User: The target is deoxyribose-phosphate aldolase from Staphylococcaceae.

Target sequence: MNFEKYIDHTLLKPESTRAQIDNIIEEAKNYHFKSICVNPTHVAYAHEKLADSDVLVCTVIGFPLGANTPEVKAFETTNAIDNGADEIDMVINIGALKDGRYDDVQKDIEAVVKAAQGKTVKVIIETTLLTGDEKVKACELSKAAQATFVKTSTGFAGGGATVADVKLMKETVG

Starting minibinder: MKIKLEGYDYPIDVDVGIDKKEKIPPQISLDADDFTGDKKLDKKILKQVIKALKELVKEVNKS

All structures and changes in binding here are predicted, not measured. Does the K20F+D33E+L53M variant bind more tightly than the starting design, our first reference?

Reply: Yes, it is predicted to bind more tightly, and it becomes the reference. Binder K20 only grazes the target, whereas F20 settles among target K143, F149, V150 and V173 and forms a backbone hydrogen bond with T148. Binder I18 holds that site in the starting design, so the strand apparently slides along by two residues. Binder E33 keeps the salt bridge to target K13 and adds L11, while M53 reaches beyond target F3 to Y6 and I7. Any of these replacements could contribute.

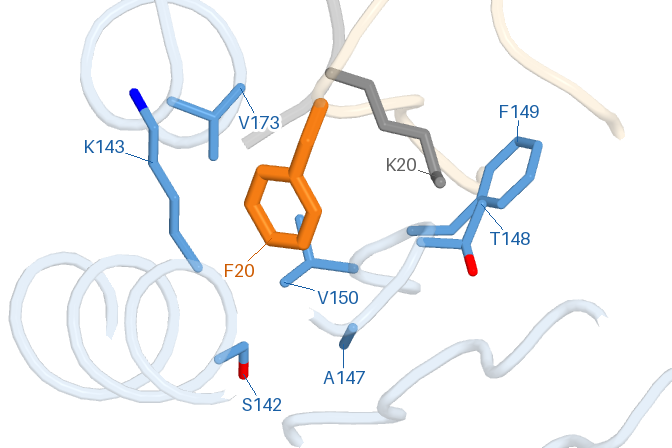
K20F among target S142, K143, A147 to V150 and V173, with the old binder laid onto the new pose, the old side chain gray, the new one orange and target residues blue. These views use one predicted model apiece and draw its polar contacts as dashes; a bond that most other predictions lack is treated as absent in the text.

User: Rank M1F+L30M against the reference: which binds more strongly?

Reply: Neither; they look equivalent in the predictions, so the reference stays. Binder F1 loses the backbone bond that methionine makes with target A161. Binder M30 keeps its backbone bonds to target D8 and T10 but leaves I7, which binder I28 now touches, perhaps compensating.

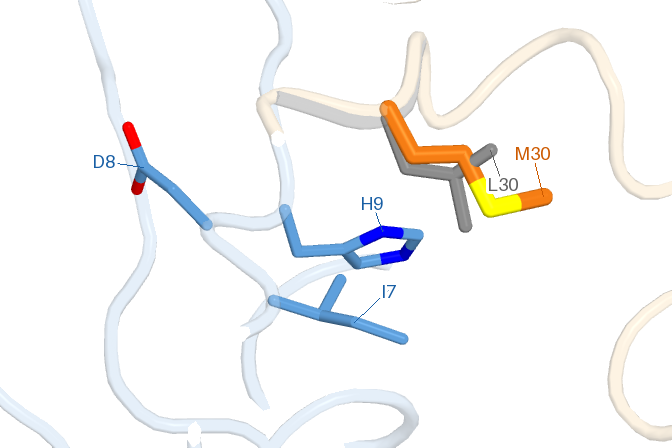
L30M beside target I7, D8 and H9.

User: Is D15Y+D19Q+F20L a poorer binder than the reference?

Reply: No, it is modelled as an equivalent binder and is not adopted. Binder Y15 trades hydrogen bonds with target T152 and S153 for contact with G155 and G160. Binder Q19 still meets target F149, and L20 retains most of the phenylalanine's neighbors, suggesting that a ring is dispensable there.

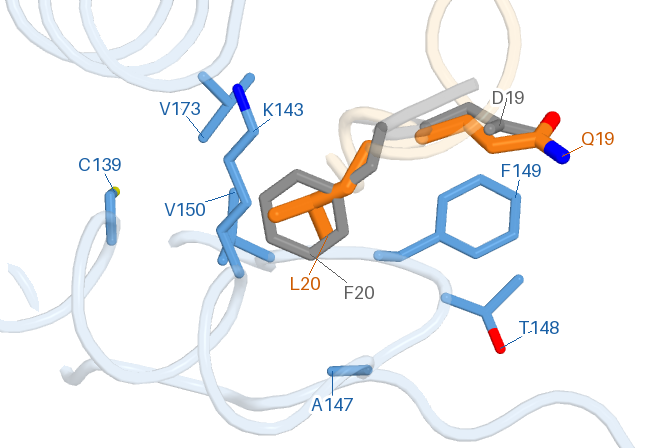
F20L and D19Q near target K143, T148, F149, V150 and V173.

User: Is binding worse or better with G17A+S63N?

Reply: Better, by prediction, and both replacements carry forward. Binder A17 rests its methyl group against target F149 and K151, which glycine hardly reaches. Alanine also restrains a strand more than glycine does. Binder residue 63 has no lasting target contact in either form, so A17 is the likelier cause, though it is not tested alone.

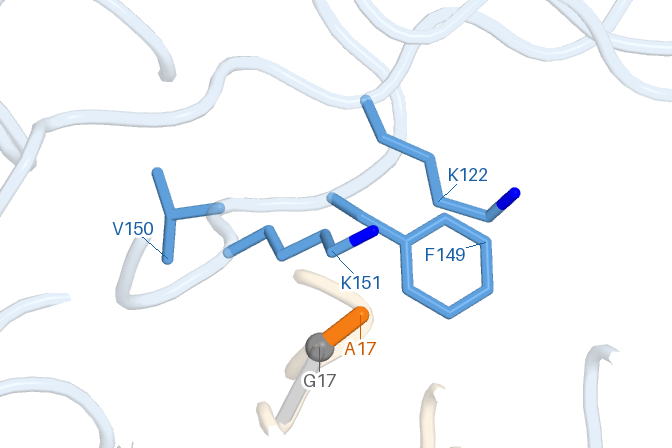
G17A beside target K122, F149, V150 and K151.

User: Does D19G+F20S bind more tightly than the reference does?

Reply: No, it is expected to bind just as tightly, and the reference stands. Binder G19 largely lets go of target F149. Binder S20 fills less of the phenylalanine's site but keeps the backbone pairing and adds hydrogen bonds to the target backbone at A147 and T148. These may offset the lost packing.

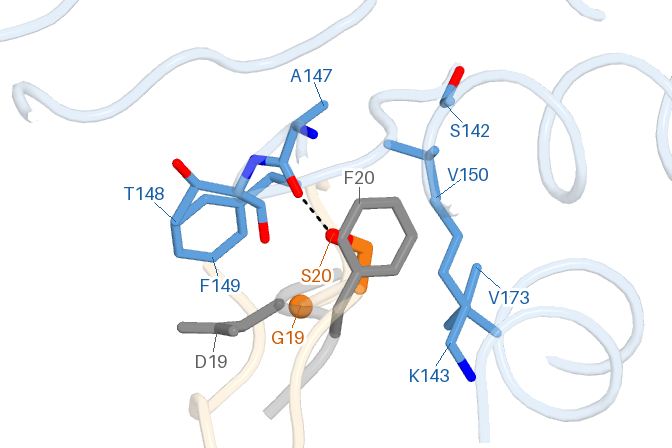
F20S and D19G near target K143, A147, T148, F149 and V173.

User: Which binds more strongly, D19K+Q27E or the reference?

Reply: The variant appears stronger in the predictions and becomes the reference. Binder Q27 hydrogen-bonds to target K34; E27 forms salt bridges with K34 and K122 while staying against Y6 and F149. Those lysines plausibly outweigh repulsion from nearby target E87. Binder K19 keeps contact with target F149 and adds T148, so it may help too.

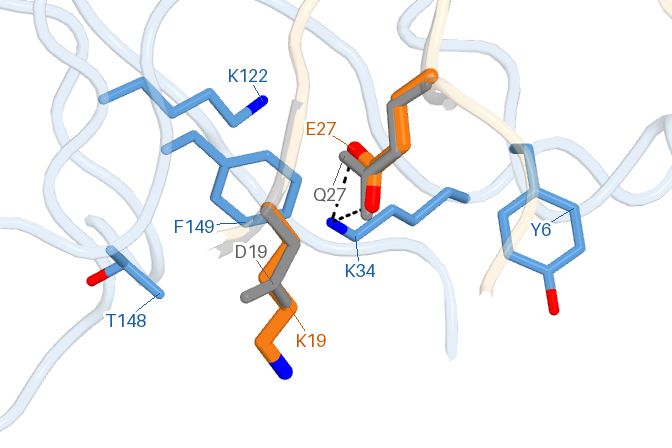
Q27E and D19K with target Y6, K34, K122, T148 and F149.

User: Is I18L+S29I+M53I a poorer binder than the reference?

Reply: Yes, it is predicted to be poorer and is set aside. Binder L18 preserves the contacts of isoleucine. Binder I29 touches target T10 and K151 but cannot make serine's hydrogen bond to K151, and the shorter I53 keeps target F3 while losing Y6 and I7. Either loss could matter.

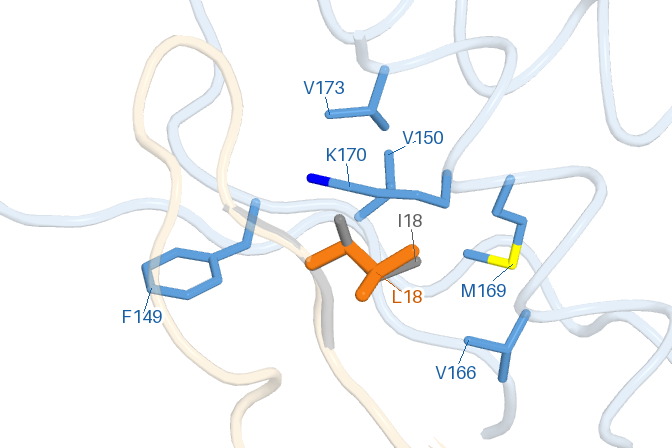
I18L among target F149, V150, V166, M169, K170 and V173.

User: Is binding worse or better with D15T+I28Y?

Reply: Worse, as modelled, so the reference stays. Binder T15 touches target K151 and S153 but lacks aspartate's hydrogen bond to S153. Binder Y28 keeps the backbone pairing with target Y6 and D8 but loses contact with I7, perhaps because its ring fits less well than a branched aliphatic group.

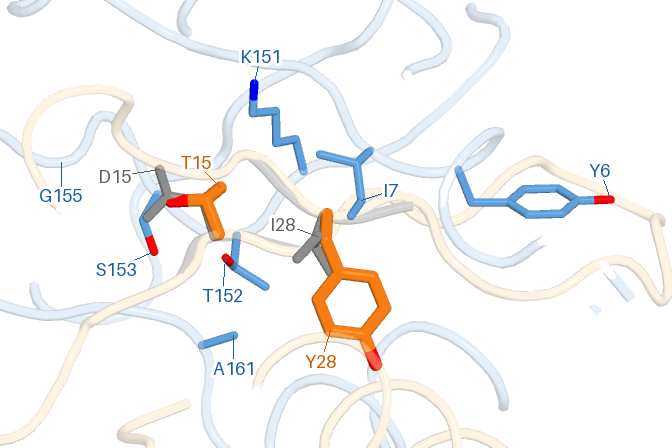
D15T and I28Y near target Y6, I7, K151, T152 and S153.

User: Does V14F+E33F+V57I bind more tightly than the reference does?

Reply: No, it is computed to bind less tightly and is dropped. Phenylalanine at binder position 33 still lies against target L11 and K13 but cannot form the salt bridge to K13. Binder F14 and I57 keep the earlier contacts, although binder M1 releases target A161. The lost charge pairing is one possible cause.

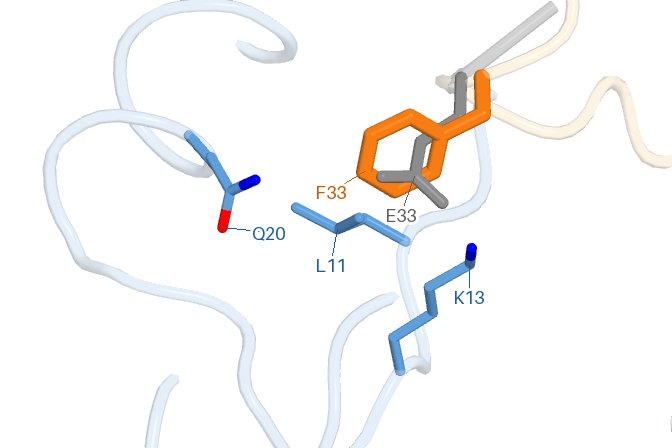
Binder E33F beside target L11, K13 and Q20.

User: Rank V16I+I18V+V60I against the reference: which binds more strongly?

Reply: The variant is predicted to be stronger and takes over as the reference. Binder I16 keeps target A161 and V166 as neighbors, while V18 gives up V166 but retains M169 and K170. Both preserve their backbone bonds. Binder residue 60 moves from target K170 to K167, and binder L56 gains target V163. The redistributed bulk may fit better, but the contacts offer no clear explanation.

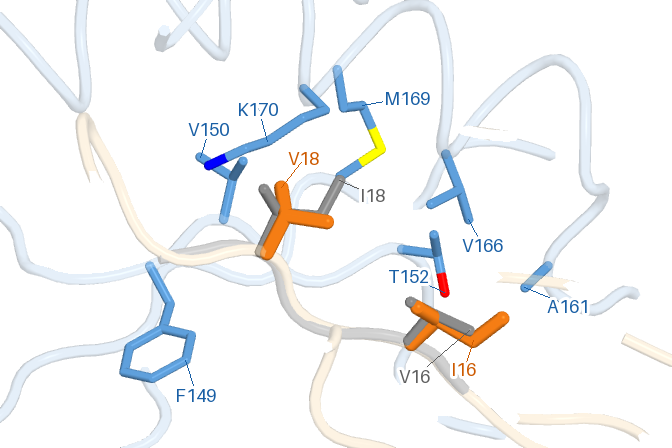
I18V and V16I with target V150, T152, A161, V166, M169 and K170.

User: Is D15S+I28M a poorer binder than the reference?

Reply: Yes, a poorer one by prediction, so it is not kept. Binder S15 bonds to the backbone of target S153 in place of aspartate's bond to the side chain. Binder M28 loses target I7, as tyrosine does. That recurring loss suggests isoleucine's shape matters, though both variants also alter position 15.

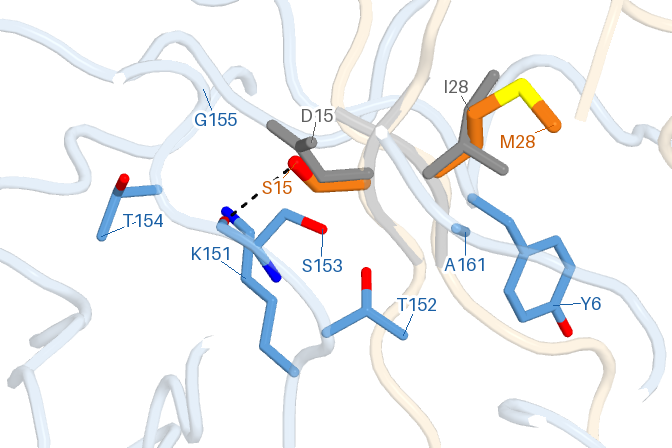
D15S and I28M near target Y6, K151 to G155 and A161.

User: Is binding worse or better with V14L+S29W?

Reply: Far worse in the predictions, and the reference holds. Binder L14 gains a backbone bond to target A161. Binder W29 gives up serine's hydrogen bond to target K151 and pushes in among T10, L12, C37 and others, bonding to D8 and D89. More contact need not help: the large ring may crowd this partly polar pocket or shield its charges from water.

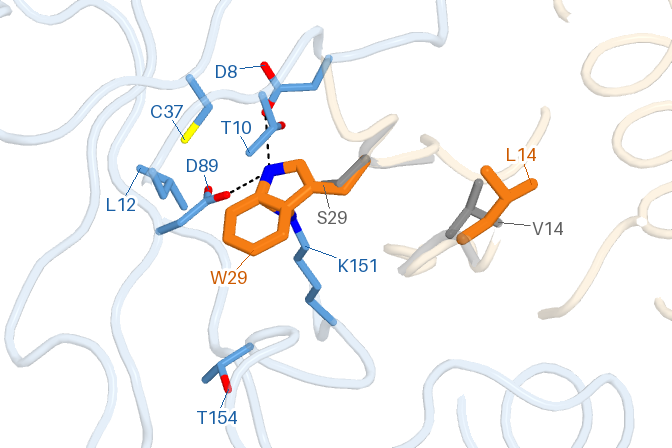
S29W and V14L with target D8, T10, L12, C37, D89, K151 and T154.

User: Does V14M+L56S+V57I bind more tightly than the reference does?

Reply: No, it is expected to bind much less tightly and is discarded. In the binder's helix, L56 covers target V163 and V166, whereas the small, polar S56 only brushes V163. Binder M14 gains a backbone bond to target A161 and I57 stays on target F3, so the lost hydrophobic cover seems the likeliest cause.

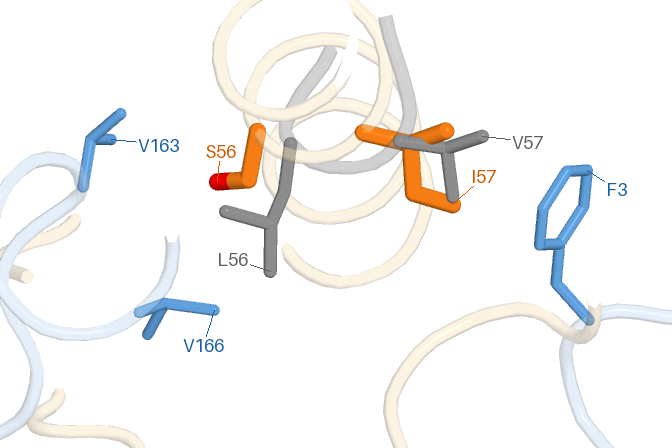
L56S and V57I beside target F3, V163 and V166.

User: Which binds more strongly, K19D+E27K or the reference?

Reply: The reference, by a wide predicted margin, so it remains. Binder K27 gains a salt bridge to target E87 but forfeits those to K34 and K122, and puts a positive charge near K122. Binder D19 leaves target T148 and pairs with K170. Since earlier references also carry D19, the charge reversal at 27 is the stronger suspect.

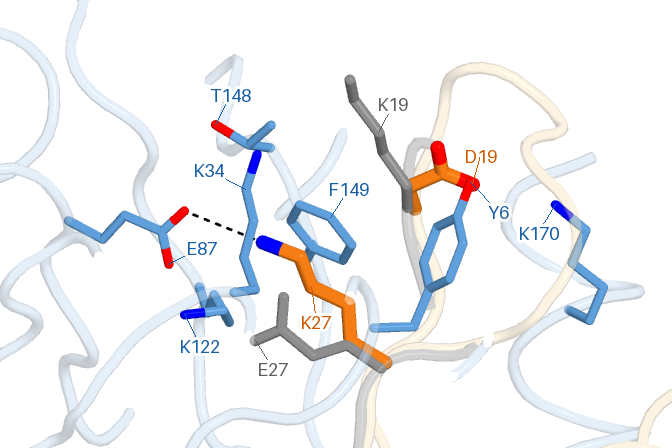
Binder E27K and K19D with target Y6, K34, E87, K122, T148, F149 and K170.

User: Is A17L+F35Y a poorer binder than the reference?

Reply: Yes, far poorer as computed, and neither replacement is kept. Binder L17 adds contact with target K122, but neighboring V18 and K19 lose their respective links to target M169 and K170, hinting that the bulk disturbs the strand. Binder Y35 retains target H9, E27 and Y31 but loses F33, so its hydroxyl may be awkward there.

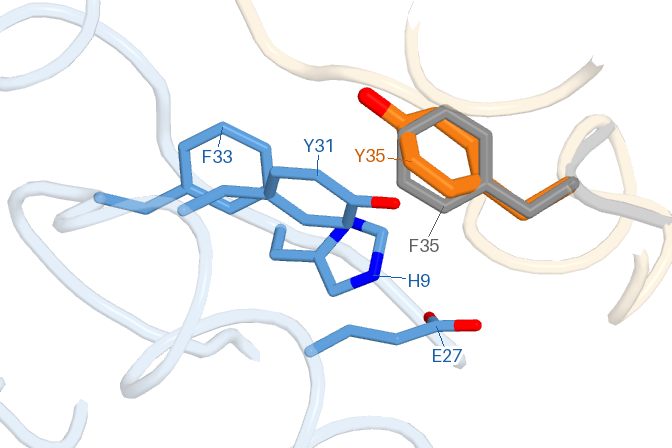
F35Y among target H9, E27, Y31 and F33.

User: Is binding worse or better with K19E+E33S?

Reply: Predicted binding is worse, leaving the reference unchanged. Binder E19 keeps target F149 but loses T148 and the backbone bond to K170. Binder S33 scarcely reaches target K13 and no longer meets L11. Both shorter side chains give up contact, and either may be responsible.

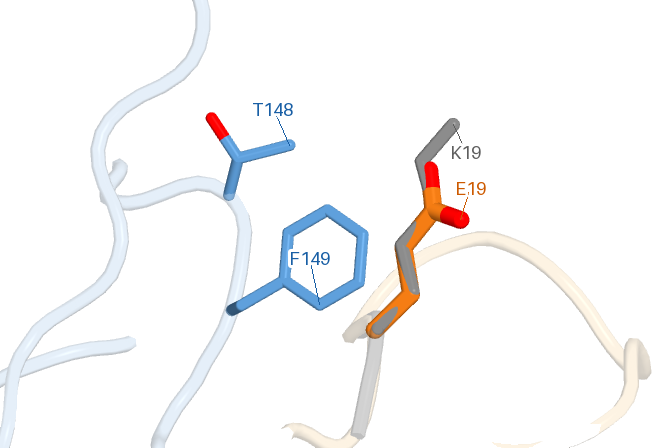
K19E beside target T148 and F149.

User: Does I16Q+I28F+K39N bind more tightly than the reference does?

Reply: No, it is modelled to bind far less tightly and is not adopted. Binder Q16 keeps its bonds to target T152 but loses A161 and sets a polar amide against hydrophobic V166, probably a poor match. Binder F28 loses target I7, like the other replacements there. Binder residue 39 only skims target Y31 either way.

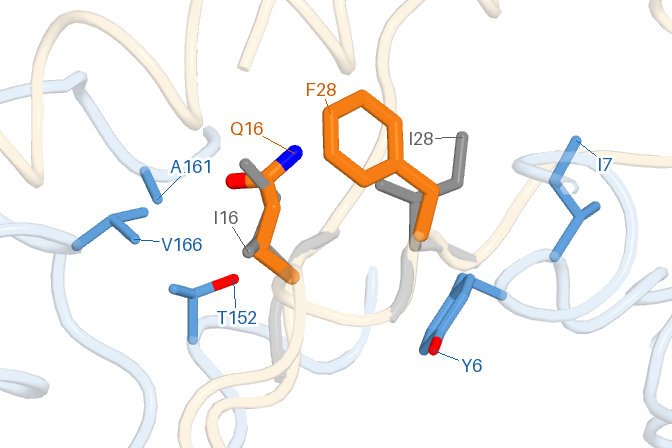
I16Q and I28F with target Y6, I7, T152, A161 and V166.

User: Which design is best overall?

Reply: The current reference, which is predicted to bind far better than the start and has a confidently modelled interface. It carries V16I+G17A+I18V+D19K+K20F+Q27E+D33E+L53M+V60I+S63N.

Final sequence: MKIKLEGYDYPIDVDIAVKFKEKIPPEISLDAEDFTGDKKLDKKILKQVIKAMKELVKEINKN

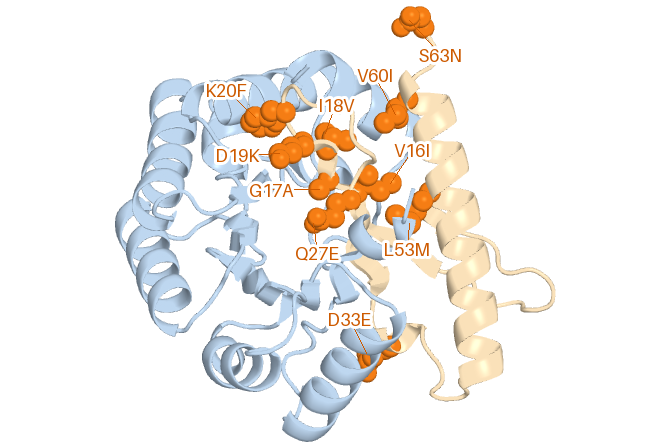
The whole final complex, with the target pale blue, the binder pale orange and side chains that differ from the start as orange spheres.

User: What does this target want from a binder?

Reply: The predictions favor backbone pairing in two stretches: binder 16, 18 and 20 with target T152, V150 and T148, and binder 28, 30 and 32 with target Y6, D8 and T10. Side-chain preferences are inferences, because replacements always come in groups.

Along the binder's first stretch, they favor aliphatic residues at 16 and 18, a small alanine at 17 and lysine at 19. Phenylalanine fills the site at 20, though leucine and serine are tolerated alongside other changes. In and beyond the second, they favor glutamate at 27 facing target K34 and K122, isoleucine at 28 against target I7, serine at 29 for target K151, glutamate at 33 near target K13, and phenylalanine at 35. On the binder's helix, methionine at 53 and leucine at 56 cover the hydrophobic patches around target F3 and V163.

The predictions argue against bulk at binder 17 or 29, positive charge at 27, aromatics or methionine at 28, and polar residues at 16 or 56.